The target is a bacterial four-helix bundle protein, possibly one domain of a larger chain, with this sequence: MDHKELKVWKNAIDSVTEIYKISSAFPKTEIYGLTEQLRRAAVSVPSNIAEGAARGSDKEFIHFLYISLGSLAEAETQIIIAKRLGYLGDNKEILNSLQTIRKMLTGLIKYLKNK

The starting design is a 64-residue minibinder: MKFTLEQLEQLLRDLEEDADDDNFDGIKWVAVAPDEEGRDFKVLSAETKEELRAKIEALIEAAR

Backbone model:
Amino acid sequence: MDHKELKVWKNAIDSVTEIYKISSAFPKTEIYGLTEQLRRAAVSVPSNIAEGAARGSDKEFIHFLYISLGSLAEAETQIIIAKRLGYLGDNKEILNSLQTIRKMLTGLIKYLKNK
Amino acid sequence: MKFTLEQLEQLLRDLEEDADDDNFDGIKWVAVAPDEEGRDFKVLSAETKEELRAKIEALIEAAR
Repeated sequence: MDHKELKVWKNAIDSVTEIYKISSAFPKTEIYGLTEQLRRAAVSVPSNIAEGAARGSDKEFIHFLYISLGSLAEAETQIIIAKRLGYLGDNKEILNSLQTIRKMLTGLIKYLKNK
Repeated sequence: MKFTLEQLEQLLRDLEEDADDDNFDGIKWVAVAPDEEGRDFKVLSAETKEELRAKIEALIEAAR
């Protein structure tokens, strides 16, 4: 399956660009700390979707979708940490986007298991 | 693209399994279902869990 045709992949790509934008405002002391960790987790979300889509079986696709779900949870956690440290204002838009992606991932997994 | 009855019933079960505190303050409640090809998604959202439940239930009734 071509991952570029998946809405969940497209939404995940958009979330990465937004995370890079918001994390550019984090303190410089975090460049190799929270900023790097958050960006790595964010990039892993669409990367694992794409890898799973390329594997050619539903079982492997599901496996990589679960890996992607884990990276999403890590990114959500790191955004919450950044917010509590005062690095990020009340940006409900990115948290809403990540929640939507989480629901898309879980919905796609359920679909693949039951098709 | 419309939700099937089966999708709506699954979304309702999924919503009932979510803890009331699964969402952060001010974050919308969201329910999504993939299309038959898994390429796109149908989306419902609401400000509260109860409002989202009501939307799903109304669609179930309309599909009967």

Every structure and effect described here is computed, and none rests on a binding measurement. The starting design has no reliably modelled position on the target, so its residues have no definite partners yet. Each variant is built on the working design, the best so far, and compared with it. Substitutions are always in the binder.

Q: A variant has proline in place of Gly26, alanine in place of Val30, asparagine in place of Asp40 and histidine in place of Phe41. Positions 26 and 40 lie in loops, 30 in the first strand and 41 in the second. Does this weaken or strengthen predicted binding?

A: It weakens it. The binder still finds no definite position, so contacts cannot explain the result.

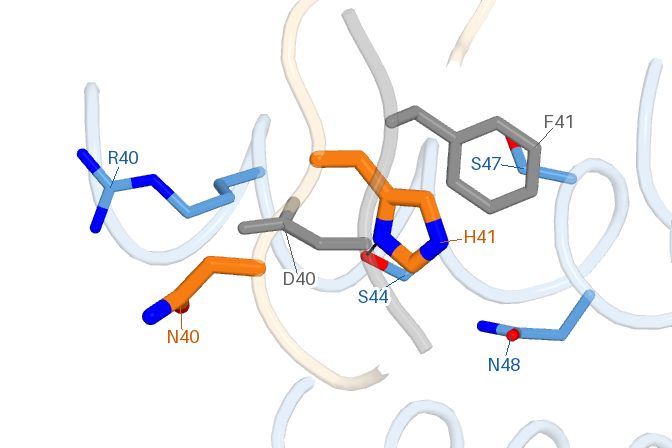
Histidine in place of Phe41 and asparagine in place of Asp40 near target Arg40, Ser44, Ser47 and Asn48, with the old binder laid onto the new pose, old side chains gray, new ones orange and target residues blue. These views use one predicted model apiece and draw its polar contacts as dashes; the discussion ignores those that don't recur across predictions.

Q: The loops take glutamine in place of Ile27, histidine in place of Lys28, isoleucine in place of Glu36 and valine in place of Gly38. Is this variant predicted to bind worse than the working design?

A: Yes, it is worse. Its placement remains uncertain, and no one substitution can be blamed.

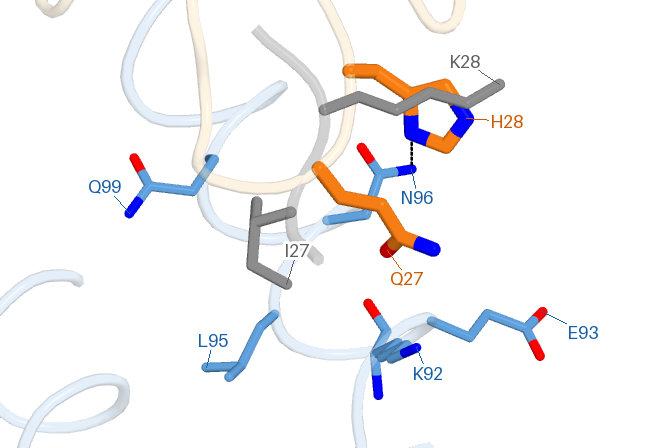
Glutamine in place of Ile27 and histidine in place of Lys28, with target Lys92, Leu95, Asn96 and Gln99.

Q: Glutamine goes in place of Asn23 and threonine in place of Ile27, both in a loop, with isoleucine in place of Val30 and alanine in place of Pro34 in the first strand. Comment on whether this favours or disfavours modelled binding.

A: It disfavours modelled binding, again with no dependable interface to show why.

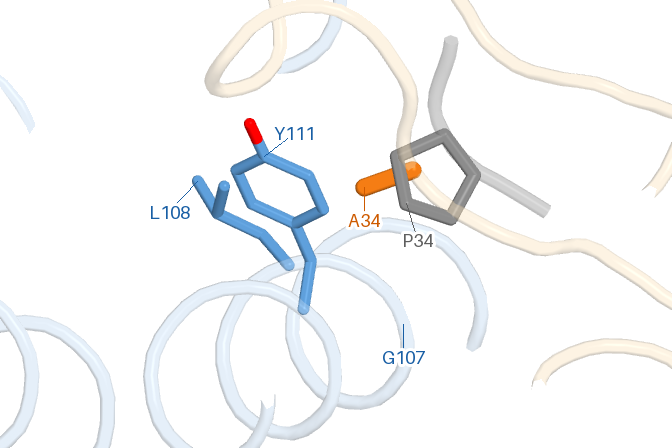
Alanine in place of Pro34, with target Gly107, Leu108 and Tyr111.

Q: Consider serine in place of Asp14 in the first helix, with asparagine in place of Val32 and arginine in place of Phe41 in the strands. Does the prediction favour this set or disfavour it?

A: It disfavours it. Making hydrophobic strand residues polar may remove useful packing surface, but the pose is too uncertain to tell.

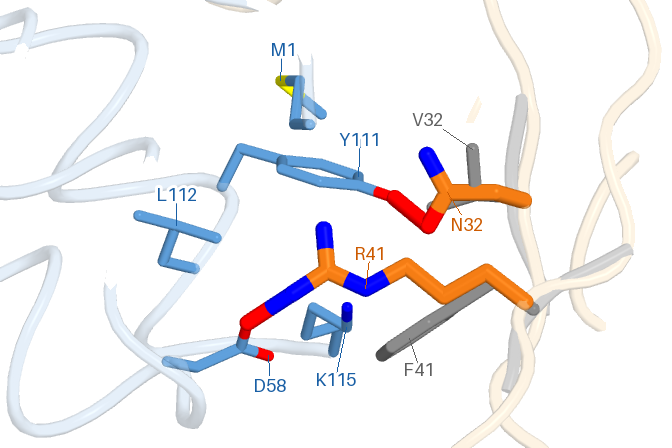
Arginine in place of Phe41 and asparagine in place of Val32 near target Met1, Tyr111 and Leu112, with the old binder laid onto the new pose.

Q: Do asparagine in place of loop residue Glu37 and glutamate in place of second-strand Val43, neither with a known partner, weaken or strengthen predicted binding?

A: They strengthen it, and this becomes the working design. The binder now settles into a definite position, with Asn37 grazing the target's Met1 and Tyr111 and Glu43 brushing its Met104. Such light contacts do not explain the gain.

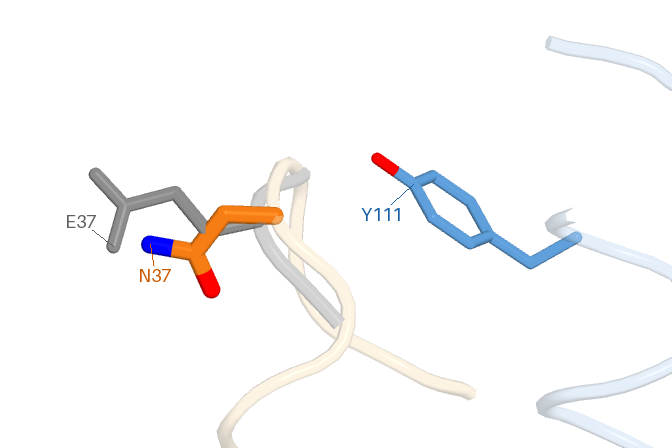
Asparagine in place of Glu37, with target Tyr111.

Q: A variant has alanine in place of Gln10, isoleucine in place of Val32, asparagine in place of Pro34 and lysine in place of Phe41. From the first helix, Gln10 rests on the target's Lys110. In the strands, Val32 meets target Lys103 and Met104, Pro34 meets Gly107 and Tyr111, and Phe41 meets Met104. Is predicted binding worse?

A: Yes, far worse, and the definite pose is lost. The strands present a nonpolar face to a target helix, and polar asparagine and charged lysine probably spoil it, though neither is tested alone.

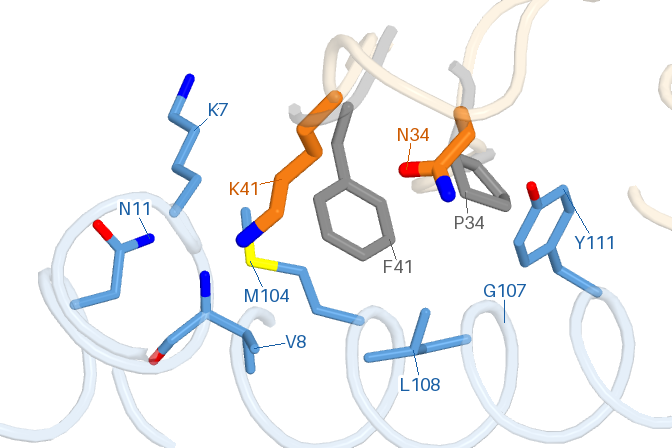
Lysine in place of Phe41 and asparagine in place of Pro34 near target Met104, Gly107, Leu108 and Tyr111, with the variant laid onto the earlier design's pose.

Q: Aspartate goes in place of Gln10, which touches target Lys110, and methionine in place of Ile27, which lies against target Leu95 and Asn96. Comment on whether this favours or disfavours modelled binding.

A: It does neither, and the working design stays. Asp10 makes no lasting contact, and Met27 keeps only Asn96. The lost contacts appear to matter little here.

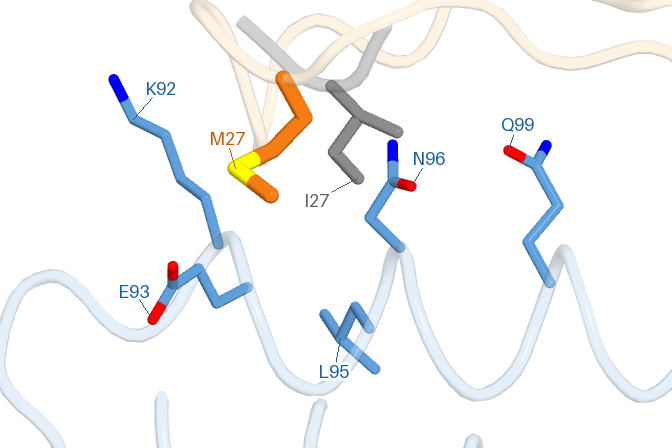
Methionine in place of Ile27, with target Leu95, Asn96 and Gln99.

Q: The loops take leucine in place of Phe24, valine in place of Ile27 and isoleucine in place of Arg39. Phe24 touches target Leu95, and Ile27 touches Leu95 and Asn96. Arg39 forms a salt bridge with target Glu5 and a backbone-to-backbone hydrogen bond with Lys7. Does this favour predicted binding or disfavour it?

A: Neither, it seems, so nothing is kept. Leu24 and Val27 only graze the patch around target Leu95, while the binder's Lys28 gains a backbone hydrogen bond to target Gln99. Ile39 packs against Glu5 and retains the backbone bond, suggesting that the salt bridge is replaceable.

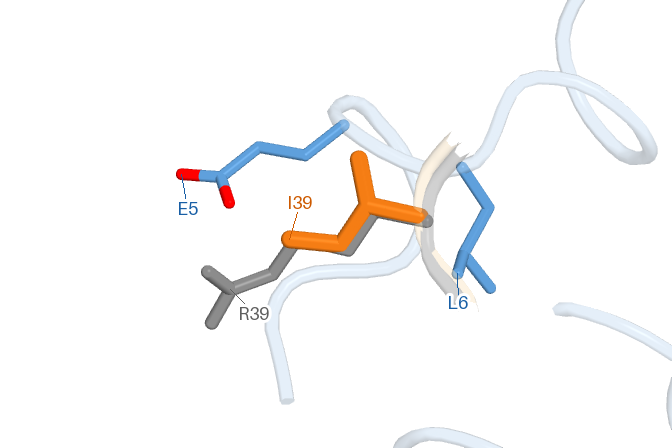
Isoleucine in place of Arg39, with target Glu5 and Leu6.

Q: Serine goes in place of Asp22, histidine in place of Phe24 and valine in place of Pro34. Loop residue Asp22 has no steady partner, Phe24 touches target Leu95, and Pro34 touches Gly107 and Tyr111. Does predicted binding weaken or strengthen?

A: Neither; it is steady, and the working design stands. Ser22 and His24 hold no lasting contacts, Val34 keeps Tyr111, and the binder's Phe41 picks up target Val8. Another small nonpolar residue seems able to stand in for the proline.

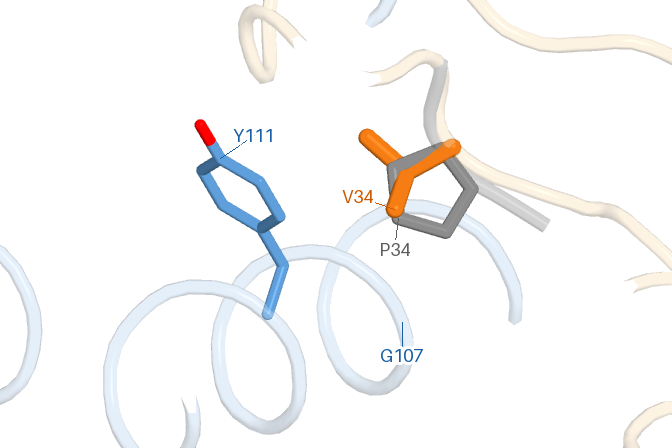
Valine in place of Pro34, with target Gly107 and Tyr111.

Q: A variant has threonine in place of Ile27, tyrosine in place of Arg39, glutamate in place of Asp40 and aspartate in place of Glu47, all in loops. Ile27 touches target Leu95 and Asn96, Arg39 and Asp40 form salt bridges with target Glu5 and Lys7 respectively, and Glu47 has no steady partner. Is it predicted to bind worse?

A: Yes, it is worse. The pose becomes uncertain, leaving no contacts from which to identify the cause.

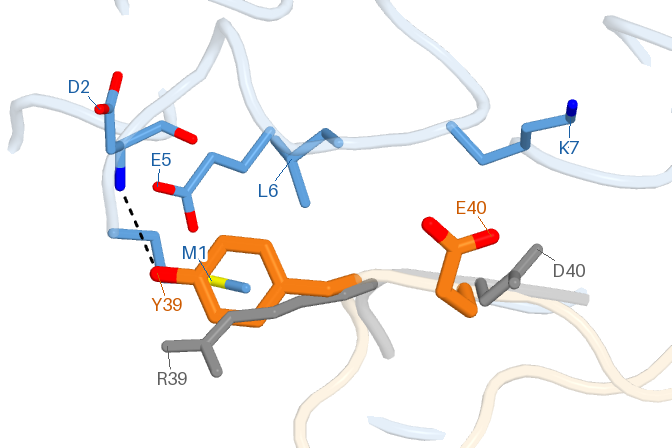
Tyrosine in place of Arg39 and glutamate in place of Asp40, with target Met1, Asp2, Glu5, Leu6 and Lys7.

Q: Now take only tyrosine in place of Arg39 and glutamate in place of Asp40, the residues paired with target Glu5 and Lys7. Comment on whether this favours or disfavours modelled binding.

A: It favours modelled binding, and both are carried forward. Tyr39 lies against the target's Met1, Glu5 and Leu6, hydrogen bonds to the backbone of Asp2, and keeps the backbone bond with Lys7. Glu40 only brushes Glu5 and Lys7. A broad ring with a hydrogen-bonding tip plausibly suits the target's N-terminus better than exposed salt bridges do. The previous loss therefore points to Thr27, Asp47 or their combination with this pair.

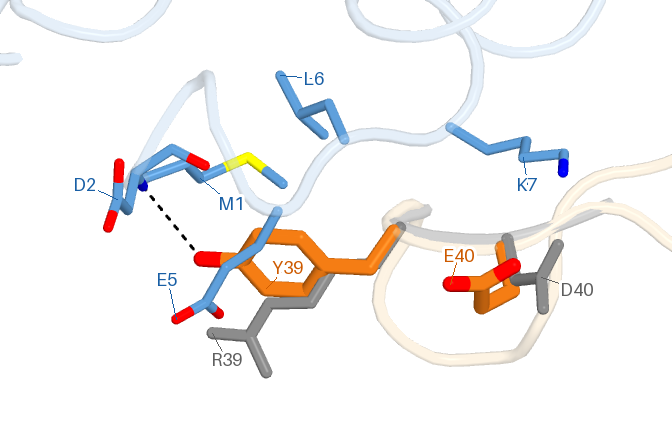
Tyrosine in place of Arg39 and glutamate in place of Asp40, beside target residues Met1, Asp2 and Glu5 to Lys7.

Q: Histidine goes in place of Asn37, which grazes target Met1 and Tyr111, and phenylalanine in place of Tyr39, which packs on the target's N-terminus and bonds to Asp2. Does this favour predicted binding or disfavour it?

A: It disfavours it. His37 makes the same light contacts, and Phe39 preserves the packing and the Lys7 bond but loses the bond to Asp2. The missing hydroxyl is the likely cause, although histidine may contribute.

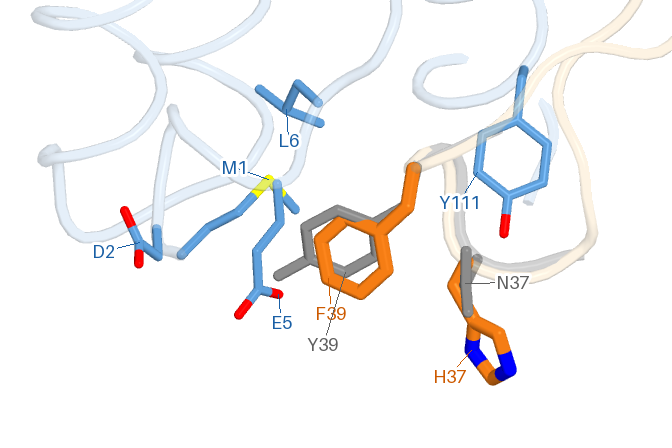
Phenylalanine in place of Tyr39 and histidine in place of Asn37, with target Met1, Asp2, Glu5, Leu6 and Tyr111.

Q: One loop takes tyrosine in place of Asn23, methionine in place of Phe24 and leucine in place of Ile27. Asn23 has no steady partner, Phe24 touches target Leu95, and Ile27 touches Leu95 and Asn96. Does this weaken or strengthen predicted binding?

A: It strengthens it, and all three join the working design. Tyr23 packs against target Ile80 and hydrogen bonds to Arg84, Met24 meets Gln99, and Leu27 spans Lys92, Leu95 and Asn96. The binder's Lys28 also gains a backbone bond to Gln99. The loop's wider reach across the target helices probably accounts for the gain.

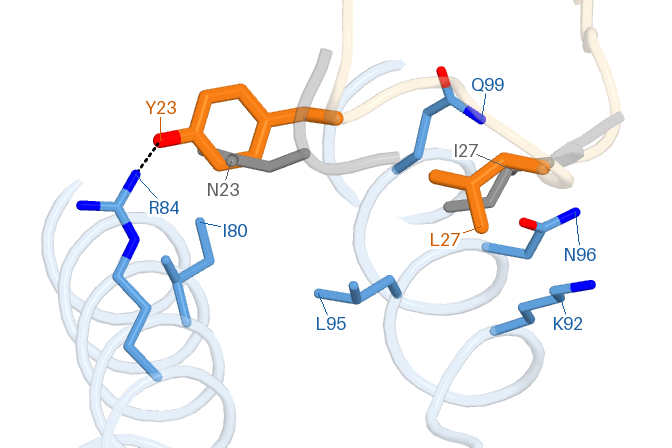
Leucine in place of Ile27 and tyrosine in place of Asn23, with target Ile80, Arg84, Lys92, Leu95 and Asn96.

Q: A variant has tyrosine in place of Phe3, isoleucine in place of Met24, threonine in place of Leu27 and alanine in place of Lys42. Loop residue Phe3 and strand residue Lys42 lack steady partners. Met24 touches target Gln99, and Leu27 touches Lys92, Leu95 and Asn96. Is predicted binding worse?

A: No, it is better, and all four are kept. Tyr3 and Ala42 stay clear of the target. Ile24 nestles against target Glu76, Ile80 and Leu95, while Thr27 keeps only Leu95. The binder's Tyr23 leaves Ile80 and lies on Gln99, and its Asp22 takes over from Lys28 in backbone bonding to Gln99. Binder Asp14 switches its salt bridge from target Lys110 to Lys103, and Glu17 pairs with Lys110. Better hydrophobic packing at 24 may help, but the credit is shared. Threonine at 27 is evidently acceptable in this setting.

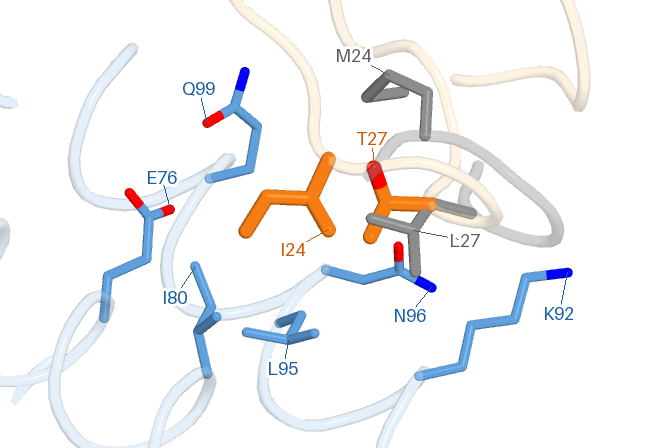
Threonine in place of Leu27 and isoleucine in place of Met24, with target Glu76, Ile80, Leu95 and Gln99.

Q: Asparagine goes in place of Tyr23 and isoleucine in place of Val30. Both old residues rest on target Gln99, and Val30 also makes a backbone hydrogen bond to Lys103. Comment on whether this favours or disfavours modelled binding.

A: It disfavours modelled binding. Asn23 has no lasting contact. Ile30 touches target Asn96, Gln99, Thr100 and Lys103 but loses the hydrogen bond. Binder Asp14 returns to Lys110, and Lys28 replaces Asp22 at Gln99. Losing the ring, or shifting the strand with extra bulk, could explain the decline.

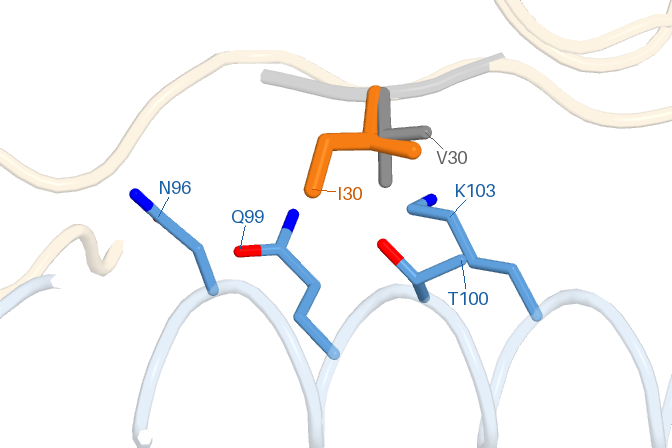
Isoleucine in place of Val30, with target Asn96, Gln99, Thr100 and Lys103.

Q: Arginine goes in place of Tyr39, which covers the target's N-terminus, and asparagine in place of Glu47, which now forms a salt bridge with target Lys92. Does this favour predicted binding or disfavour it?

A: It disfavours it. Arg39 pairs with Glu5 and keeps the Lys7 bond but gives up Met1, Asp2 and Leu6, while neutral Asn47 loses Lys92. The binder's Asp14 and Val30 also lose their bonds to target Lys103, and Asn37 its backbone bond to Tyr111. The result fits a preference for tyrosine at 39, though the lost charge at 47 may matter too.

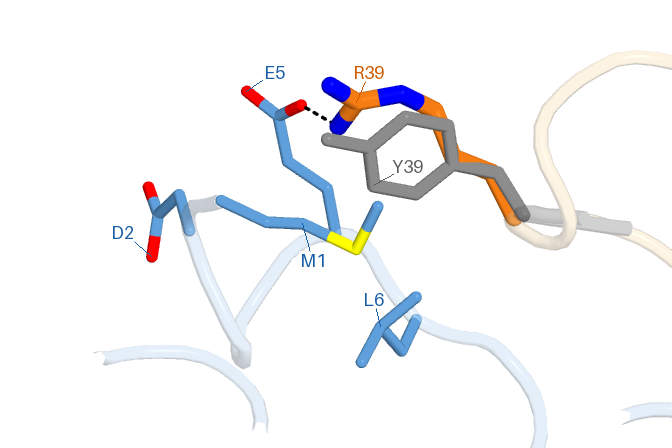
Arginine in place of Tyr39, with target Met1, Asp2, Glu5 and Leu6.

Q: Leucine goes in place of Ile24, which touches target Glu76, Ile80 and Leu95, and arginine in place of Lys28, which packs on target Asn96 and makes a backbone hydrogen bond to it. Does predicted binding weaken or strengthen?

A: Neither; it is steady, and the working design is retained. Both new residues reproduce the old contacts, as their similar chemistry would suggest.

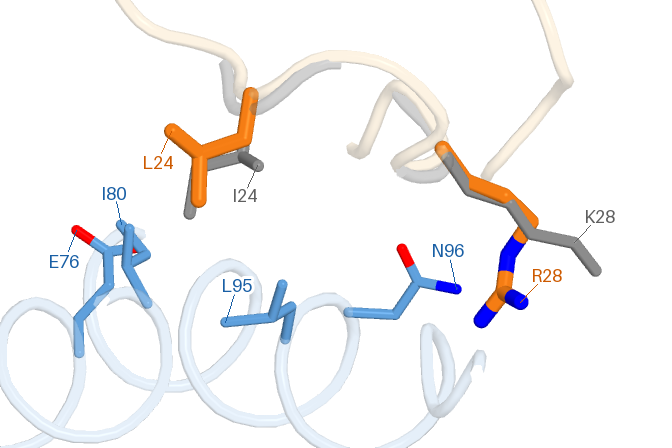
Leucine in place of Ile24 and arginine in place of Lys28, with target Glu76, Ile80, Leu95 and Asn96.

The best design overall carries Tyr3, Tyr23, Ile24, Thr27, Asn37, Tyr39, Glu40, Ala42 and Glu43. It has a confidently modelled interface and is predicted to bind far better than the start. Its sequence is: MKYTLEQLEQLLRDLEEDADDDYIDGTKWVAVAPDENGYEFAELSAETKEELRAKIEALIEAAR

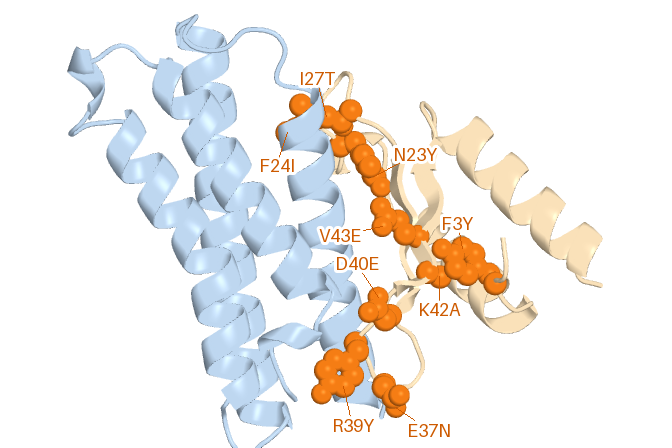
The final complex, with the target pale blue, the binder pale orange and side chains that differ from the start as orange spheres.

For this target, the predictions favour a nonpolar strand face, made of binder Val30, Val32, Pro34 and Phe41, against the target helix running from Gln99 through Met104 to Tyr111. On one side, they favour tyrosine at binder position 39, offering both a ring and a hydroxyl to the target's N-terminus. On the other, they favour isoleucine or leucine at 24 against target Ile80 and Leu95, with Tyr23 on Gln99. Position 27 tolerates several side chains, and 28 takes lysine or arginine.

The favoured design also meets the target's lysines with acidic residues: Asp14 and Asp18 at Lys103, Glu17 at Lys110 and Glu47 at Lys92. Backbone hydrogen bonds tie it to target Lys7, Asn96, Gln99, Lys103 and Tyr111. The predictions advise against polar or charged residues on the strand face, extra bulk at 30, losing either tyrosine at 23 or 39, and shortening or neutralising Glu47, although each warning comes from substitutions made in combination.